How do you get a grip on a protein surface where acidic side chains crowd around a few oily ones? A carboxylate gives up its water reluctantly and needs a polar partner in exchange, while hydrocarbon needs a close, dry fit. That was the problem posed by a largely helical site on a bacterial DUF86 domain-containing protein, here paired with an antibody Fv.

The target sequence was: MDFAAFRSEPKTIAAVERKLQVISEAAVRLGTQADVLCPGLPWHNIRGIGNWLRHQYDRVDIETLWNTVTDDLPPLKVAVDRALNTPPPA

The starting antibody was: VH: EVQLVESGGGLVQPGGSLRLSCAASGFTLGRYDMSWVRQAPGKGLEWVATIRAITGRTYYLDSVKGRFTISRDSSKNTLYLQMNSLRAEDTAVYYCAPSTGNRYSYWGQGTLVTVSS VL: DIQMTQSPSSLSASVGDRVTITCKASQNVDIRLAWYQQKPGKAPKTLIYLASDLHTGVPSRFSGSGSGTDFTLTISSLQPEDFATYFCLQSNSHPYTFGQGTKVEIK

Co-folded model of the target and the binder:
């Protein structure tokens, strides 16, 4: 899917926003354990994505959302999934 | 009214450092990807650096990578460019602007950086 | 890197003329193309974003079209305040790149 198509697809935009929220919520639940498990990722910003999404009077800037999803999100999702599948220390 | 005001430019010797500031009003800077763009005297426009709104990830023109750092302070609604190891070819007017096209795609008046002995 | 090539590099026109400026990308940039106007000693002014969306306060005589690699800025009836240099910018891929500019001069 290209940007022009994404811009005109409200269901796809909503699905992306929900995926970002889920990643953010997982990062919040991991807390500082995420920083220990995957140092160097922007966990502060990741934990804040939910607040970023919720504080809109209008729709999120679609191009900003697209850039995040296409460039930044794939490695972030891998890191969060990895952290969630790692048992906490005893 | 949307306004962007760049400051911090000046005359500096090669190898020196400057920090540029871009104060935003009329919109929340942290909601948008933000960039620095420069224009050497009598030349075209050149993108320098971007900071992503959501992730805070940063991107740089190859020739400035390792020397320049883009950052922002949400509490001051201000974008920064820390420029180290300055070279003569960095001489330009520096502008800040949202990285992408949107209703807040305004430009400031720019701040001049001159690097010469 | 995506190269943006503007045509023509300069043109001379009279008030009331229809002016067309093109911008070609070396690779697909979707609709992520903007047009700017710059007068000597001044900051750029945004005219068009996302190939065809008119920025706030820009007169309707300005329009943009195109997608992919071929883009056009049109001024339907040139006015005295439109004599300036015009730039395109692709924001599809880093590094973001500008066209070299098109100077529109009085005939």
């Amino acid at each position: 899917m290209d940007f022009a198509a994404f811009r005109s697809e409200p269901k796809t935009i909503a699905a992306v926003e929900r995926k970002l929220q889920v990643i953010s919520e997982a990062a919040v639940r991991l807390g500082t354990q995420a920083d220990v498990l995957c140092p160097g990722l922007p966990w502060h910003n990741i934990r804040g994505i939910g607040n970023w999404l919720r504080h809109q009077y209008d729709r999120v800037d679609i191009e900003t959302l697209w850039n995040t999803v296409t460039d930044d999100l794939p490695p972030l999702k891998v890191a969060v999934d990895r952290a969630l599948n790692t048992p906490p220390p005893a | 009214e949307v306004q962007l005001v760049e400051s911090g430019g000046g005359l500096v010797q090669p190898g020196g450092s400057l920090r540029l500031s871009c104060a935003a009003s009329g919109f929340t800077l942290g909601r948008y990807d933000m960039s620095w763009v420069r224009q050497a005297p009598g030349k075209g426009l050149e993108w320098v650096a971007t900071i992503r709104a959501i992730t805070g990830r940063t991107y740089y023109l190859d020739s400035v990578k390792g020397r320049f750092t883009i950052s922002r302070d949400s509490s001051k609604n201000t974008l920064y460019l820390q420029m180290n190891s300055l070279r003569a070819e960095d001489t330009a007017v520096y502008y800040c602007a949202p990285s992408t096209g949107n209703r807040y795609s305004y430009w400031g008046q720019g701040t001049l950086v001159t690097v010469s002995s | 890197d995506i190269q943006m090539t503007q045509s023509p590099s300069s043109l001379s026109a009279s008030v009331g003329d229809r002016v067309t400026i093109t911008c070609k990308a070396s690779q697909n940039v979707d609709i992520r193309l903007a047009w700017y106007q710059q007068k000597p000693g001044k900051a750029p002014k945004t005219l068009i974003y996302l190939a065809s969306d008119l920025h706030t306060g820009v007169p309707s005589r300005f329009s943009g079209s195109g997608s992919g690699t071929d883009f056009t800025l049109t001024i339907s009836s040139l006015q005295p305040e439109d004599f300036a240099t015009y730039f395109c910018l692709q924001s599809n891929s880093h590094p973001y790149t500008f066209g070299q500019g098109t100077k529109v001069e009085i005939k």

All structures, and all verdicts on whether binding rose, fell or held, were computed rather than measured. Numbering runs sequentially along each chain, with no antibody scheme. I'll label antibody residues heavy or light, so unlabeled residues are the target's. Each mutant was compared with the parent, the best design up to that point.

What light S91R did, basically, was boost predicted binding. The CDR-L3 serine only grazed Glu63, and so did the arginine, although heavy Asn102 gained a hydrogen bond to Asp61. Positive charge near an acidic patch may have helped, but the direct contacts didn't explain the gain. This mutant became the parent.

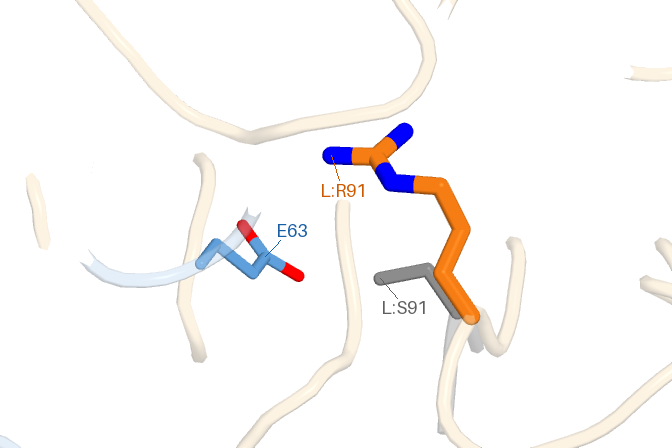
Light S91R is shown with target Glu63, with the old side chain gray, the new one orange and target residues blue. Dashes in these pictures mark polar contacts in a single prediction; the text follows the consensus of the predictions, so the two can differ.

Scoring of heavy T100N placed its predicted binding below the parent's. In CDR-H3, the threonine had hydrogen-bonded to Asp61 and rested against Glu63. Asparagine did both and added a bond to Thr64, but heavy Arg31 lost a salt bridge to Asp58. Perhaps the amide fitted only by disturbing its neighbors.

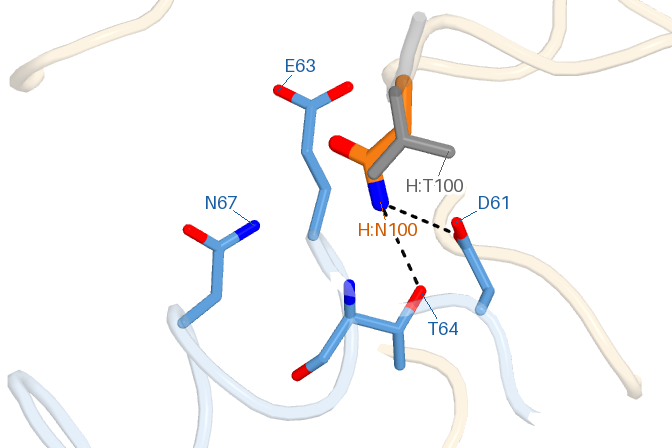
Heavy T100N is shown with target Asp61, Glu63 and Thr64.

Next to be modeled was heavy T100Q, and it appeared to impair binding. The longer amide stayed against Glu63 but traded the Asp61 hydrogen bond for one to Thr64, and the Asp58 salt bridge went again. I would infer that polarity alone could not replace threonine's compact shape.

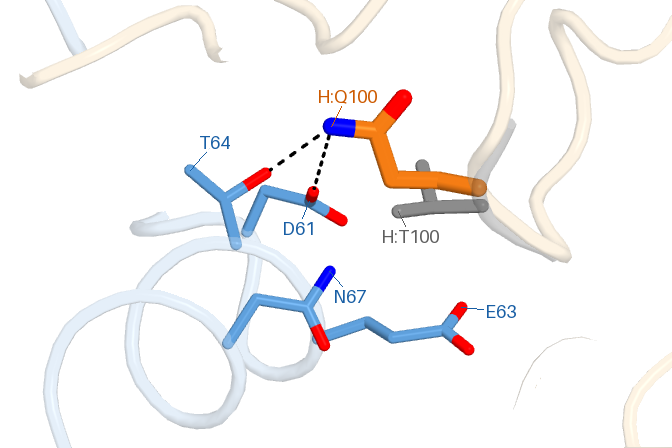
Heavy T100Q is shown with target Asp61, Glu63 and Thr64.

Think of heavy A53T as a neutral mutation for predicted binding. Alanine and threonine both leaned on Trp52 from CDR-H2, and the added hydroxyl found no target partner. The parent stayed.

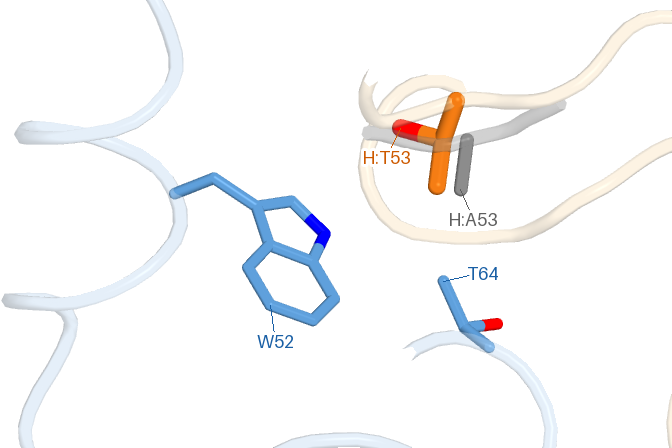
Heavy A53T is shown with target Trp52 and Thr64.

Given heavy D33Y, the model expected diminished binding. The CDR-H1 aspartate had touched Thr64 and hydrogen-bonded to Asn67. Tyrosine lay against both without that bond, and heavy Arg52 lost its own bond to the Asn67 backbone. A bulky ring probably disrupted this small polar network.

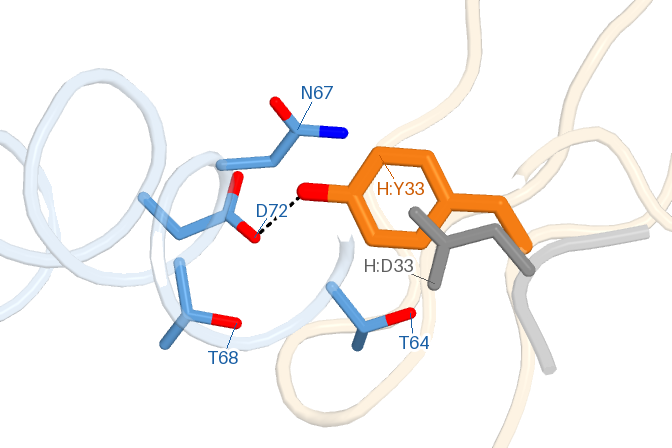
Heavy D33Y is shown with target Thr64 and Asn67.

What heavy R57K did was leave predicted binding about where it was. The CDR-H2 arginine had a salt bridge to Asp72 and a hydrogen bond to the Asp71 backbone. Lysine merely rested on Asp72, so those bonds may have been worth little, at least with the charge retained.

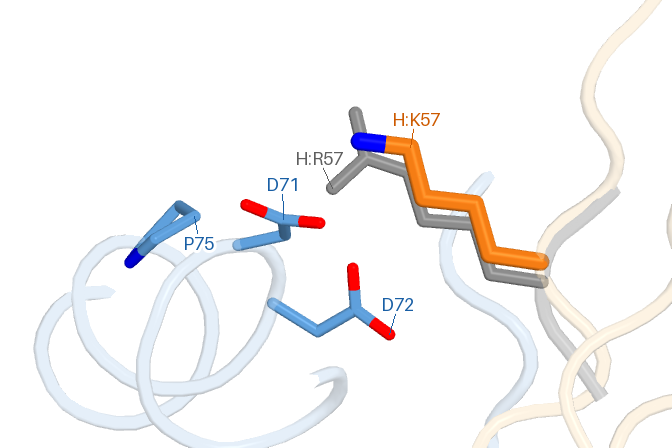
Heavy R57K is shown with target Asp71 and Asp72.

Scoring put light L50T roughly level with the parent in predicted binding. The CDR-L2 leucine had packed against Phe3, whereas threonine only brushed Phe3, Arg7 and Glu63. Light Arg91 gained a salt bridge to Glu63, which may have offset the lost packing.

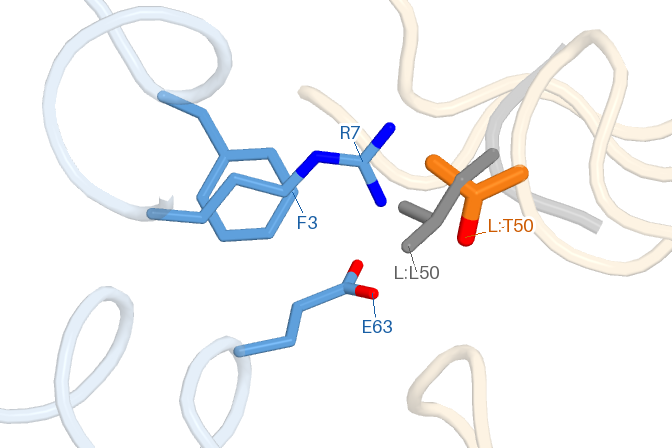
Light L50T is shown with target Phe3, Arg7 and Glu63.

Heavy R31G, when modeled, appeared to leave binding essentially unaffected. Removing this CDR-H1 side chain cost a hydrogen bond to Gln56 and the salt bridge to Asp58. Such bonds often earn little because water competes for them. It also suggested that losing this bridge was not, by itself, what hurt the heavy 100 mutants.

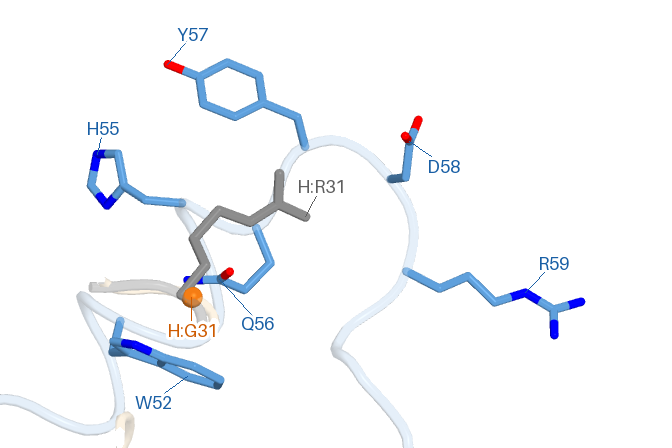
Heavy R31G is shown with target Trp52, Gln56 and Asp58.

Think of light Y49W as an upgrade to predicted binding. This framework tyrosine had no lasting contact with the target. Tryptophan packed against Glu63 and hydrogen-bonded to it, plausibly because an indole offers both a broad face and an NH donor. Meanwhile heavy Thr100 moved its hydrogen bond from Asp61 to Thr64, and heavy Ile54 reached Leu20. The new parent carried light S91R+Y49W.

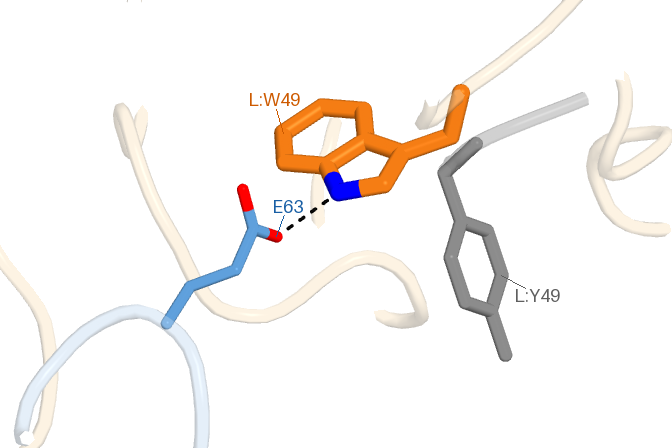
Light Y49W is shown with target Glu63.

With heavy T55H, the model expected weaker binding. Like the CDR-H2 threonine, histidine touched and hydrogen-bonded to Asp72, and its backbone added a bond to Asn45. But neighboring heavy Ile54 lost Leu20 and Thr64, so the larger ring may have shifted the loop.

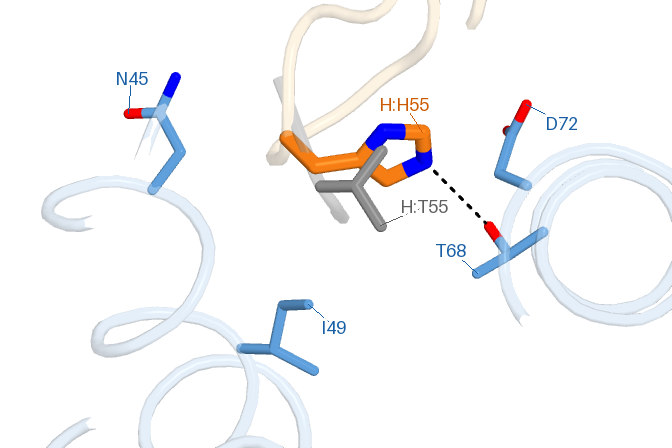
Heavy T55H is shown with target Asn45 and Asp72.

Light L50V basically left predicted binding as it was. Leucine by now touched both Phe3 and Glu63, and valine kept only Phe3. Taken with the threonine result, this position seemed tolerant of smaller side chains.

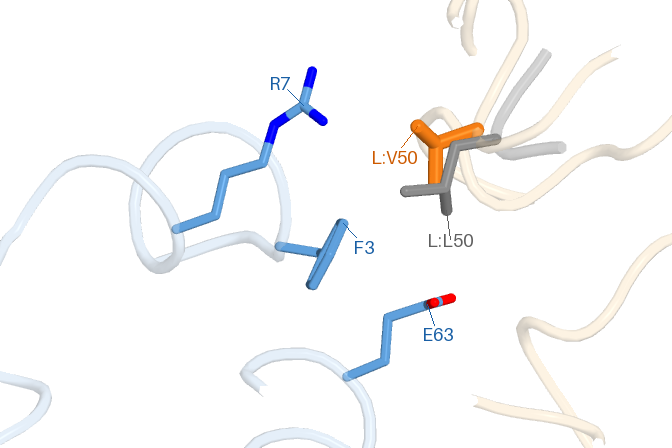
Light L50V is shown with target Phe3 and Glu63.

Scoring of heavy I54T placed its expected binding about level with the parent's. From CDR-H2, isoleucine had nestled among Leu20, Ile49, Trp52, Thr64, Leu65 and Thr68, a mostly hydrophobic pocket. Threonine kept Ile49, Trp52 and Thr68 and hydrogen-bonded to the last. Its similar branching and new bond may have compensated for filling less space.

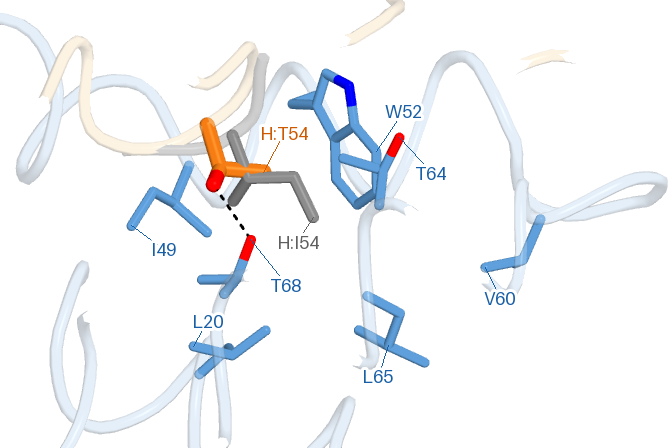
Heavy I54T is shown with target Leu20, Ile49, Trp52, Leu65 and Thr68.

Then heavy R52L was modeled, and it appeared to impair binding. This CDR-H2 arginine had packed on Asn67 and Asp71, bonded to the Asn67 backbone, and formed salt bridges with Asp71 and Asp72. Leucine retained only the packing on Asn67, presumably being too short and too nonpolar to serve the aspartates.

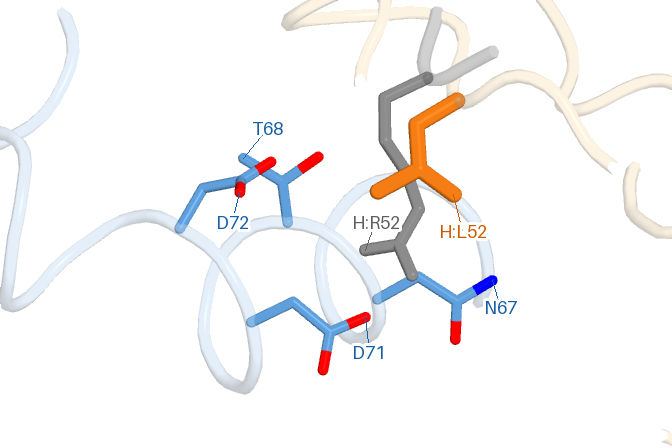
Heavy R52L is shown with target Asn67, Asp71 and Asp72.

Think of heavy T100I as a large downgrade to predicted binding. Threonine had packed on Glu63 and Thr64 and hydrogen-bonded to Thr64, while isoleucine kept only the Glu63 contact. It probably combined two liabilities in this polar spot: extra bulk, as with the amides, and no way to hydrogen-bond.

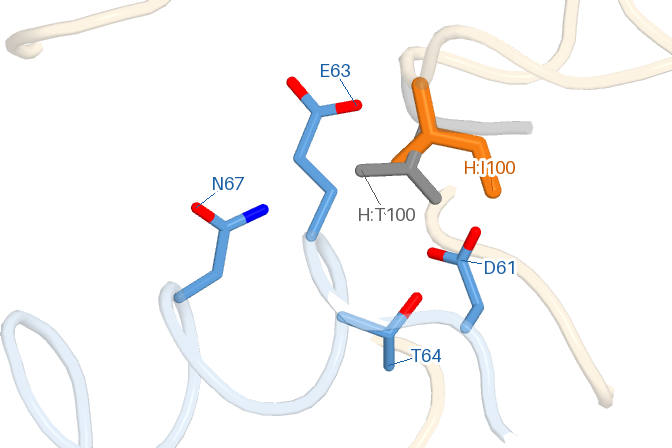
Heavy T100I is shown with target Asp61, Glu63 and Thr64.

Given heavy I54Q, the model expected diminished binding. Glutamine formed hydrogen bonds with Asn45, but of isoleucine's packing partners it retained only Ile49 and Trp52. Unlike compact threonine, a long, flexible amide seemed poorly matched to the pocket.

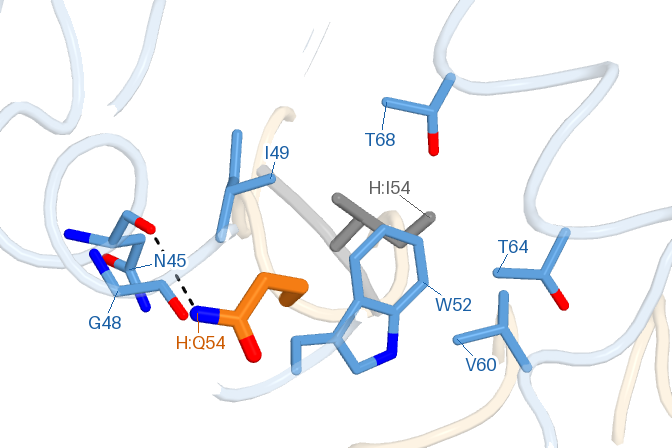
Heavy I54Q is shown with target Asn45, Ile49, Trp52 and Thr68.

What heavy Y59Q did was leave predicted binding much the same. The CDR-H2 tyrosine had hydrogen-bonded to Asp72, and glutamine made no persistent contact. Asp72 had other partners in that loop, which may have made this one dispensable.

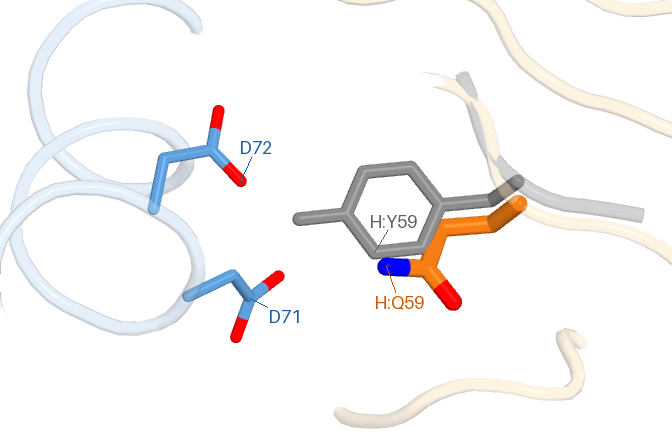
Heavy Y59Q is shown with target Asp71 and Asp72.

Scoring of heavy R57K, now on the parent with light Trp49, again predicted about equal binding. Lysine gave up packing on Pro42, the Asp71 backbone bond and the Asp72 salt bridge, keeping only contact with Asp72. Arginine's particular geometry seemed to matter little here.

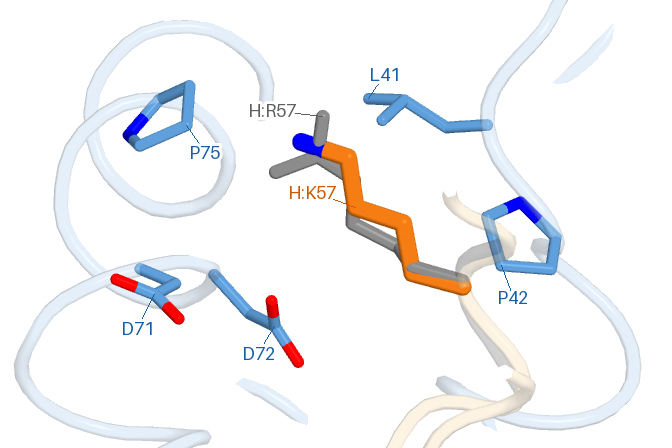
Heavy R57K is shown with target Pro42, Asp71 and Asp72.

Heavy R52Y, once modeled, appeared to enhance binding. Arginine's salt bridges and its bond to the Asn67 backbone disappeared. Instead, tyrosine lay across Asn67, Asp71 and Asp72 and hydrogen-bonded to Asp71. Set beside leucine, this suggested that the position needed reach and a hydrogen-bond donor more than charge, with a rigid ring perhaps cheaper to bury than arginine. This mutation was kept.

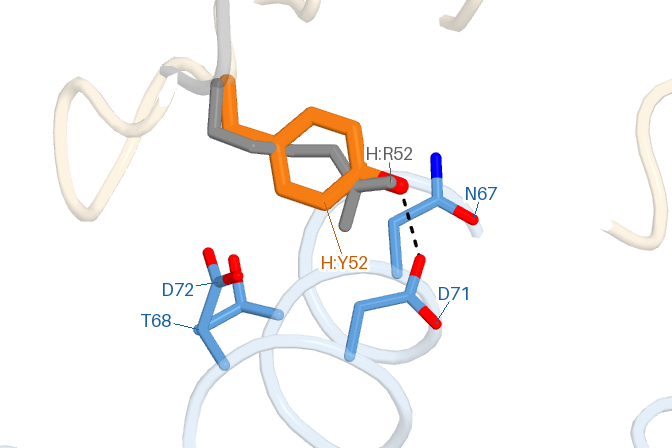
Heavy R52Y is shown with target Asn67, Asp71 and Asp72.

The best design overall thus combined light S91R+Y49W with heavy R52Y. Its predicted binding was far better than the starting antibody's, and its interface was modeled with confidence.

Its sequence was: VH: EVQLVESGGGLVQPGGSLRLSCAASGFTLGRYDMSWVRQAPGKGLEWVATIYAITGRTYYLDSVKGRFTISRDSSKNTLYLQMNSLRAEDTAVYYCAPSTGNRYSYWGQGTLVTVSS VL: DIQMTQSPSSLSASVGDRVTITCKASQNVDIRLAWYQQKPGKAPKTLIWLASDLHTGVPSRFSGSGSGTDFTLTISSLQPEDFATYFCLQRNSHPYTFGQGTKVEIK

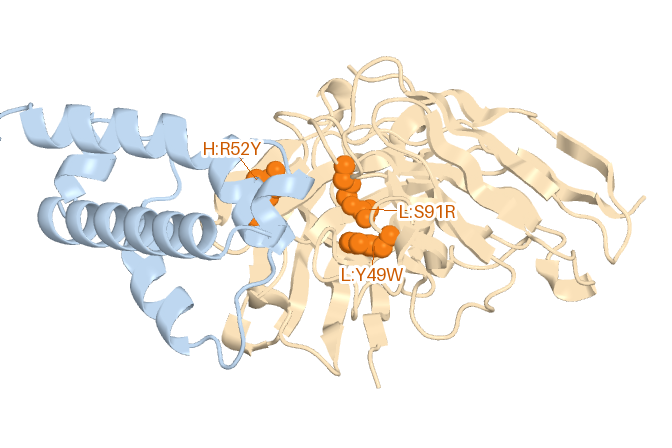
The whole final complex is shown with the target pale blue, the antibody pale orange and the side chains that differ from the start as orange spheres.

So what did this target want? At its acidic patches, the predictions favored aromatic side chains carrying a hydrogen-bond donor: tryptophan at light 49 against Glu63, and tyrosine at heavy 52 against Asp71 and Asp72. They also favored arginine at light 91, for less clear reasons. They preferred small polar residues at heavy 33, 55 and 100, facing Asn67, Asp72 and Thr64 respectively, and a compact branched one, isoleucine or threonine, at heavy 54 beside Ile49 and Trp52. Heavy 31, 53, 57 and 59 and light 50 tolerated the replacements tried.

The predictions argued against added bulk at heavy 33, 55 or 100, above all hydrophobic bulk at heavy 100. They also disfavored a long amide at heavy 54 and a shorter, purely nonpolar side chain at heavy 52. On this surface, they favored a side chain that fitted over one that simply added hydrogen bonds.